The target is a transferase from Streptomyces, and the chain used here may be just one domain of it.

Target sequence: MTTLARPTAPLRADCIADTAGGLTFDVTVDARGGAAHLVLRRREGHQEVFLPLTPGTGGRLRAALPSSVLLPEGCWDAYARVADDEWRLMPGVMDLRAADGRVPYETRHGNLSLRCGPAG

The binder is a nanobody (VHH) of 123 residues, which starts as: QVQLQESGGGLVQPGGSLRLSCAASGFTFSDYGMSWVRQAPGEGREWVSDINGYSSSTFYADSVKGRFTIARDNVKNTLYLLMDSLKSDDTAVYYCARWVINPDPRGPNKLHWGQGTQVTVSS

Here is the predicted structure of the unmutated complex.
Amino acid sequence: MTTLARPTAPLRADCIADTAGGLTFDVTVDARGGAAHLVLRRREGHQEVFLPLTPGTGGRLRAALPSSVLLPEGCWDAYARVADDEWRLMPGVMDLRAADGRVPYETRHGNLSLRCGPAG
Amino acid sequence: QVQLQESGGGLVQPGGSLRLSCAASGFTFSDYGMSWVRQAPGEGREWVSDINGYSSSTFYADSVKGRFTIARDNVKNTLYLLMDSLKSDDTAVYYCARWVINPDPRGPNKLHWGQGTQVTVSS
């Protein structure tokens, strides 16, 4: 019987920007029974934003970052917090045509991060 | 090093209130998000609430939403959980917790939690 407490492959998040200035993240992870969160952590200074991951379609978990959640300027690294572990996310499909001021991107090492610019 | 000391637990009747405190030291408290988790006898650990460090944004498990309030005082390095309308199902050891970055960037970050404080809701 398989217990999925630790992923054996990189966790990926699909990213969709909406026209209201928000972002939606769909995480492909098989996490059973536990709370899950998307965590954004500022690369300089270690500030963190937690967003609940809730069941979405297709067995994926979804987090929303609405425009009302303010992120100081900088680069923010994305993690999935599942059970007792927190794993660095990699990007999946990105639909960023509506992105505004807070732009998901793939780092040099293939990881998912978020660039937040001044005032926005 | 990182130290988290919970207090404020006790025995309370259903419908009662308690305020839990967590004194933090050994790290720059205001930089980190903090969590409350709880564990009832014979059960796994249950996430209760999160609070961001700089933004004061708060999040709650559905089971406690509307009854519990997480708060922090970044000057006193103290985390709080204000618990109202307590039910017997809230009986558990409550822990404050902070996530610790793995020195190996390929490994998972792990939860660090305190000694806990017992909350018992009983008539």

The site lies mainly on strands that carry target H37, E48 to P52, Y79, R81 and D85 to E86 and W87, with loop residues such as R6, H46, Q47 and D84 alongside. Every structure and every effect on binding described here comes from computation rather than experiment.

## Position 31, tyrosine

Q: What does D31→Y, in the binder's CDR1, do to the starting design?

A: The variant is expected to be a weaker binder. D31 rests against target H46, whereas the tyrosine variant cannot be placed on the target with confidence. The bulkier ring or the lost charge may be responsible. The starting design remains the running best.

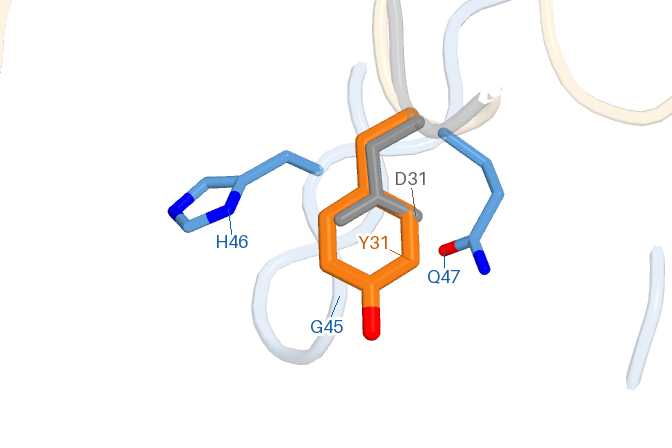
D31→Y overlaid on the earlier pose near target G45, H46 and Q47, with the old side chain gray, the new one orange and target residues blue. Dashes in these pictures mark polar contacts in a single prediction; the text follows the consensus of the predictions, so the two can differ.

## Position 106, lysine

Q: Does R106→K in CDR3 make a difference?

A: Predicted binding is essentially unchanged, so R106 stays. Both side chains are positive and only graze target W87, which suggests that this conservative replacement has little to disturb.

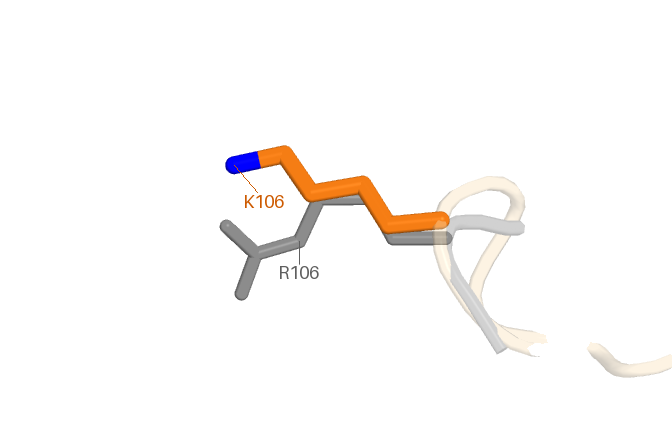
R106→K, with no target residue near enough to be drawn.

## Position 109, tyrosine

Q: How does N109→Y in CDR3 fare?

A: It is computed to be unfavorable and is dropped. N109 lies against target E86 and hydrogen-bonds to it, including from backbone to backbone. The tyrosine variant has no reliable modelled position, perhaps because a large ring cannot fit where the chains approach so closely.

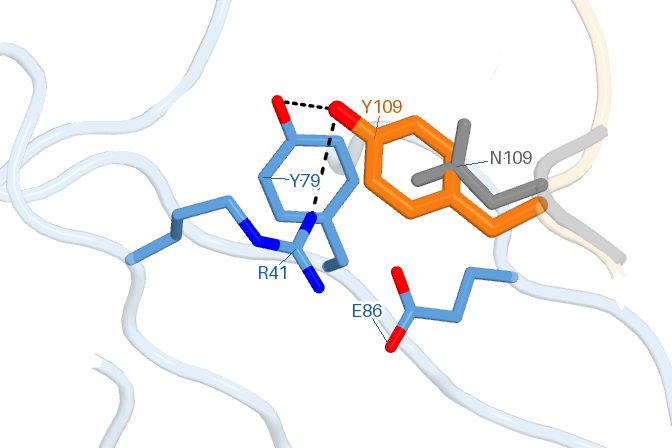
N109→Y beside target R41, Y79 and E86.

## Position 52, serine

Q: What follows from N52→S in CDR2?

A: This variant is expected to be a stronger binder and becomes the running best. N52 touches target V49 and hydrogen-bonds to its backbone. Serine gives that up and sits against target F50, while binder F59 gains contact with target H37. The smaller side chain may let this face of the nanobody settle more snugly, outweighing the lost bond.

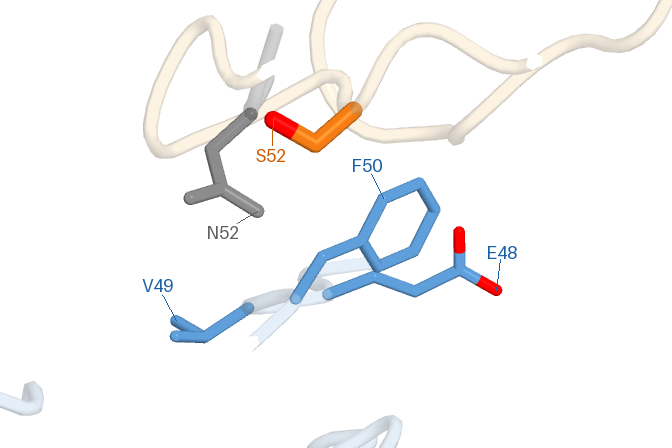
N52→S alongside target E48, V49 and F50.

## Position 50, glycine

Q: What happens when D50→G removes a CDR2 side chain?

A: The computed effect is neutral, and D50 is retained. In the running best, D50 contacts target H37 and F50, hydrogen-bonds to H37 and forms a salt bridge with target R81. Glycine merely brushes F50. The contacts do not explain why losing so much costs so little.

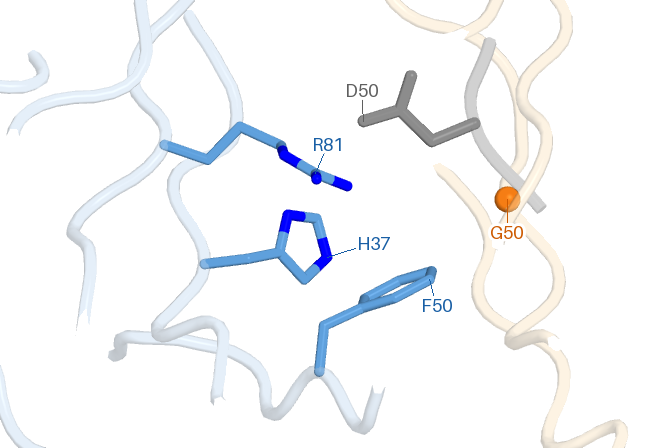
D50→G with target H37, F50 and R81.

## Position 99, tyrosine

Q: How does W99→Y, an exchange of aromatic rings in CDR3, compare?

A: It is computed to be favorable, and Y99 joins S52 in the running best. Like tryptophan, tyrosine lies against target R81, D84, D85 and E86, but it also hydrogen-bonds to the backbone of D84. The gain probably comes from keeping a flat ring on this charged patch while adding a well-placed hydroxyl.

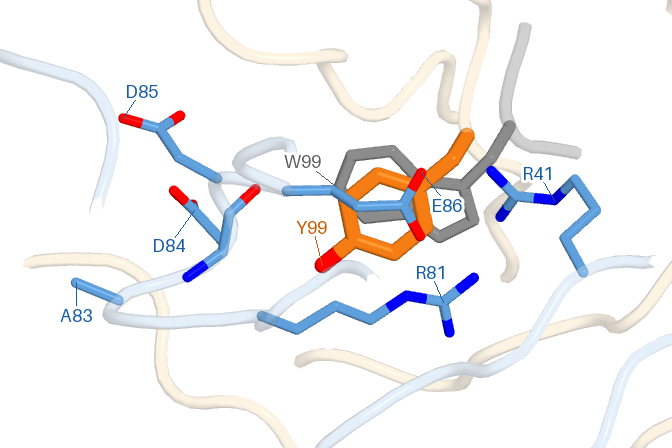
W99→Y among target R41, R81 and A83 to E86.

## Position 52, glutamine

Q: What about lengthening a CDR2 side chain with S52→Q?

A: A weaker binder is expected, so serine stays. Glutamine keeps the contact with target F50, adds a hydrogen bond to its backbone and reaches target V49. However, binder D50 loses both its hydrogen bond and its packing with target H37. Asparagine and glutamine each bond to the target backbone yet trail serine, suggesting that small size matters more here.

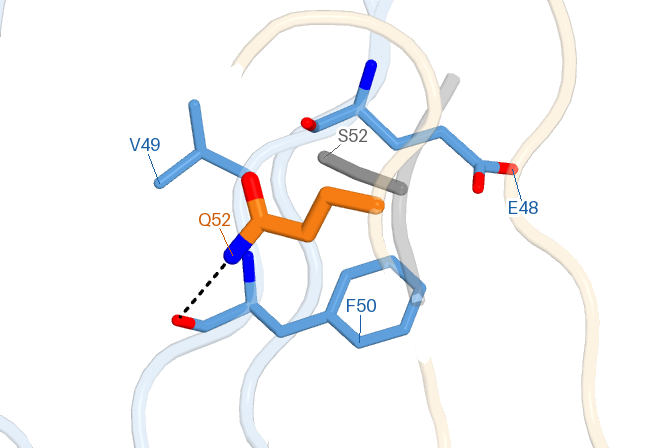
S52→Q next to target E48, V49 and F50.

## Position 110, asparagine

Q: What is the effect of K110→N in CDR3?

A: The replacement is computed to be strongly unfavorable and is not kept. K110 presses against target D85 and forms a salt bridge with it, despite sitting near the positive target R6. With asparagine, the arrangement of the complex becomes uncertain. The salt bridge is probably worth much more than any relief from repulsion.

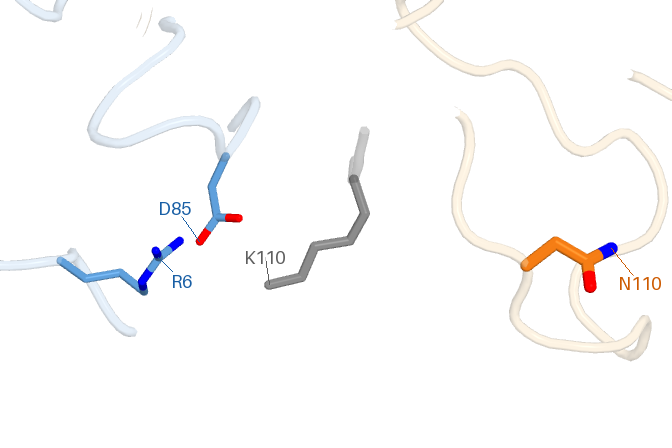
K110→N overlaid on the earlier pose, with target R6 and D85.

## Position 99, leucine

Q: How does the design respond to Y99→L in CDR3?

A: It is expected to be a much weaker binder, and Y99 stays. Leucine offers neither a flat ring for target R81 and D84 to E86 nor a hydroxyl for the D84 backbone. No dependable complex emerges, so it is only an inference that hydrophobic bulk alone is insufficient.

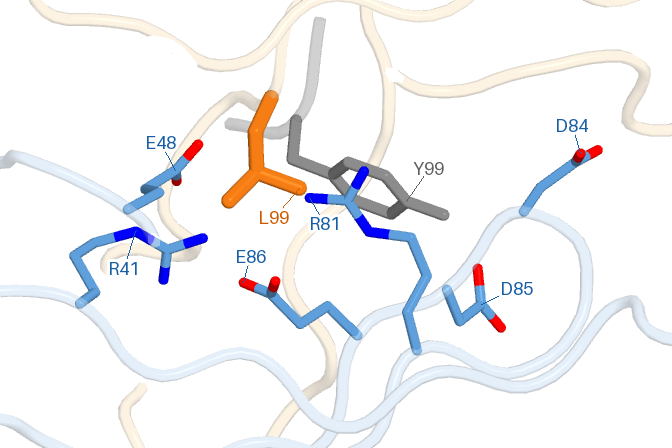
Y99→L with target R41, E48, R81 and D84 to E86.

## Position 106, proline

Q: What does R106→P do in CDR3?

A: The computed effect is unfavorable, leaving the running best as it is. Arginine lightly touches target P10 and W87, and proline skims only W87. That small difference hardly explains the result. Since lysine is tolerated, proline may restrict the loop's shape or remove a useful positive charge.

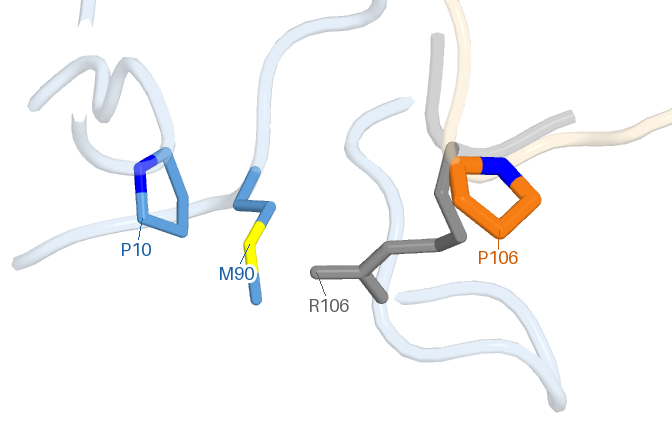
R106→P near target P10 and M90.

## Position 99, valine

Q: Where does Y99→V in CDR3 leave the design?

A: The variant is expected to be a weaker binder and is set aside. Tyrosine's packing and its bond to target D84 give way to glancing contacts with target R41, E48, R81 and E86. Elsewhere, binder S35 gains a hydrogen bond to target R81, and binder S52 to the backbone of target F50. These apparently cannot make up for the missing ring.

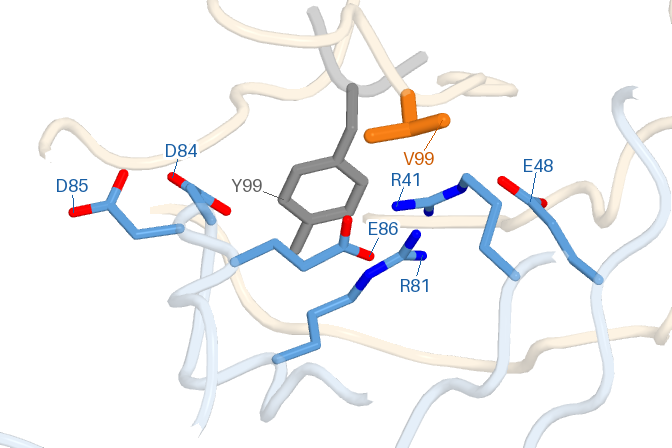
Y99→V amid target R41, E48, R81 and D84 to E86.

## Position 109, lysine

Q: What comes of adding a positive charge to CDR3 with N109→K?

A: It is computed to be highly unfavorable, so N109 remains. Asparagine hydrogen-bonds closely with target E86, while the lysine variant yields no trustworthy placement, even though its charge complements glutamate. Together with the tyrosine result, this suggests that the position needs a compact polar side chain.

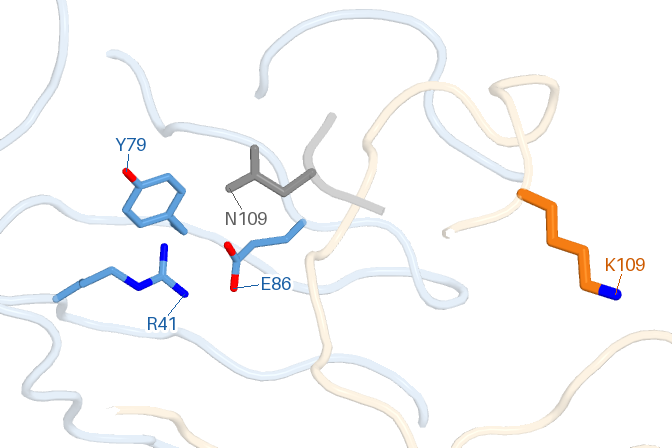
N109→K overlaid on the earlier pose, with target R41, Y79 and E86.

## Position 99, glutamate

Q: How does an acidic replacement in CDR3, Y99→E, turn out?

A: A far weaker binder is expected, and tyrosine is kept. The patch that Y99 covers includes target R81 but also the acidic D84, D85 and E86. Glutamate removes the ring and may be repelled by those acids, although the modelled complex is too uncertain to show this.

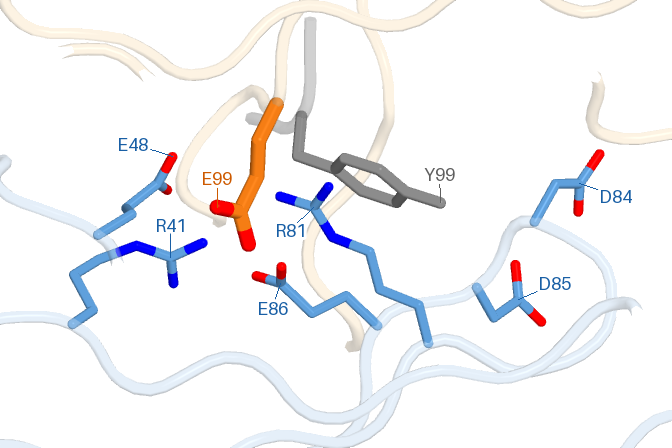
Y99→E overlaid on the earlier pose, with target R41, E48, R81 and D84 to E86.

## Position 54, aspartate

Q: What happens with Y54→D in CDR2?

A: The variant is expected to be a much stronger binder and becomes the running best. Y54 leans on target Q47 and P72, whereas aspartate only grazes Q47. Binder Y32 also loses its packing with target H46, binder G33 its backbone hydrogen bond to target E48, and binder D50 its packing with target H37. These are all losses, so the contacts leave the improvement unexplained.

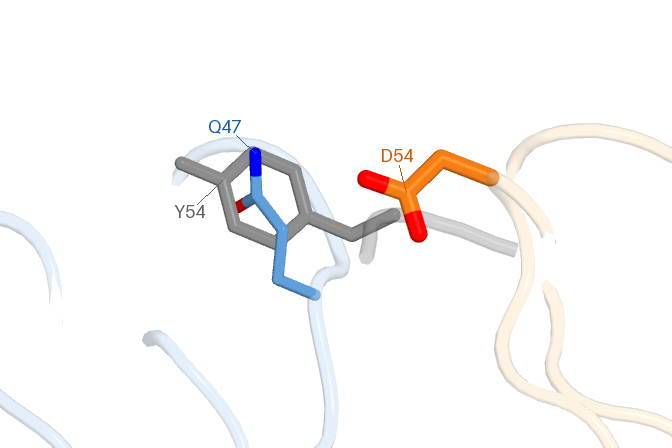
Y54→D near target Q47, with the old binder overlaid on the new pose.

## Position 108, tyrosine

Q: How does P108→Y in CDR3 compare with the running best?

A: It is computed to be very unfavorable and is not carried forward. P108 nestles against target D85 and W87, and the tyrosine variant cannot be positioned reliably. Proline's compact, rigid ring may both fit this spot and orient the neighbouring binder residues N109 and K110.

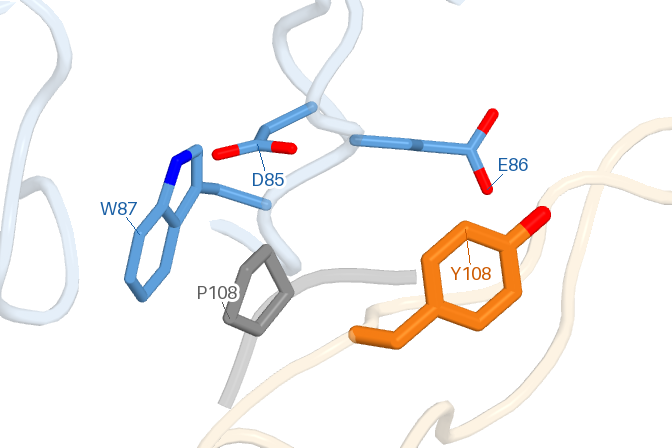
P108→Y overlaid on the earlier pose, with target D85, E86 and W87.

## The overall design

The best design carries N52→S, Y54→D and W99→Y. Its interface is modelled with confidence, and it is expected to be a much stronger binder than the start.

Final sequence: QVQLQESGGGLVQPGGSLRLSCAASGFTFSDYGMSWVRQAPGEGREWVSDISGDSSSTFYADSVKGRFTIARDNVKNTLYLLMDSLKSDDTAVYYCARYVINPDPRGPNKLHWGQGTQVTVSS

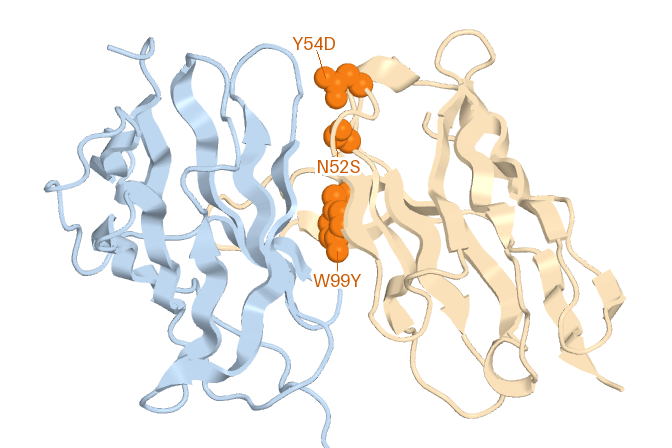
The whole final complex, with the target pale blue, the binder pale orange and side chains that differ from the start as orange spheres.

## What this target wants

The predictions favor a CDR3 fitted closely to target R81 and D84 to W87. On the binder, that means tyrosine at 99 for its ring and hydrogen bond, proline at 108 against target D85 and W87, asparagine at 109 paired with target E86, and lysine at 110 for the salt bridge to target D85. Binder R45 and L111 also meet target D84, though no variant tests them.

Along target H37 and E48 to P52, binder W47, D50, S52, S57 and F59 supply the modelled contacts. The predictions prefer a small serine at 52 and, for unclear reasons, aspartate over tyrosine at nearby 54, while position 50 tolerates glycine. They argue against aliphatic or acidic side chains at 99, larger ones at 52, 108 and 109, loss of the charge at 110, tyrosine at 31 and proline at 106.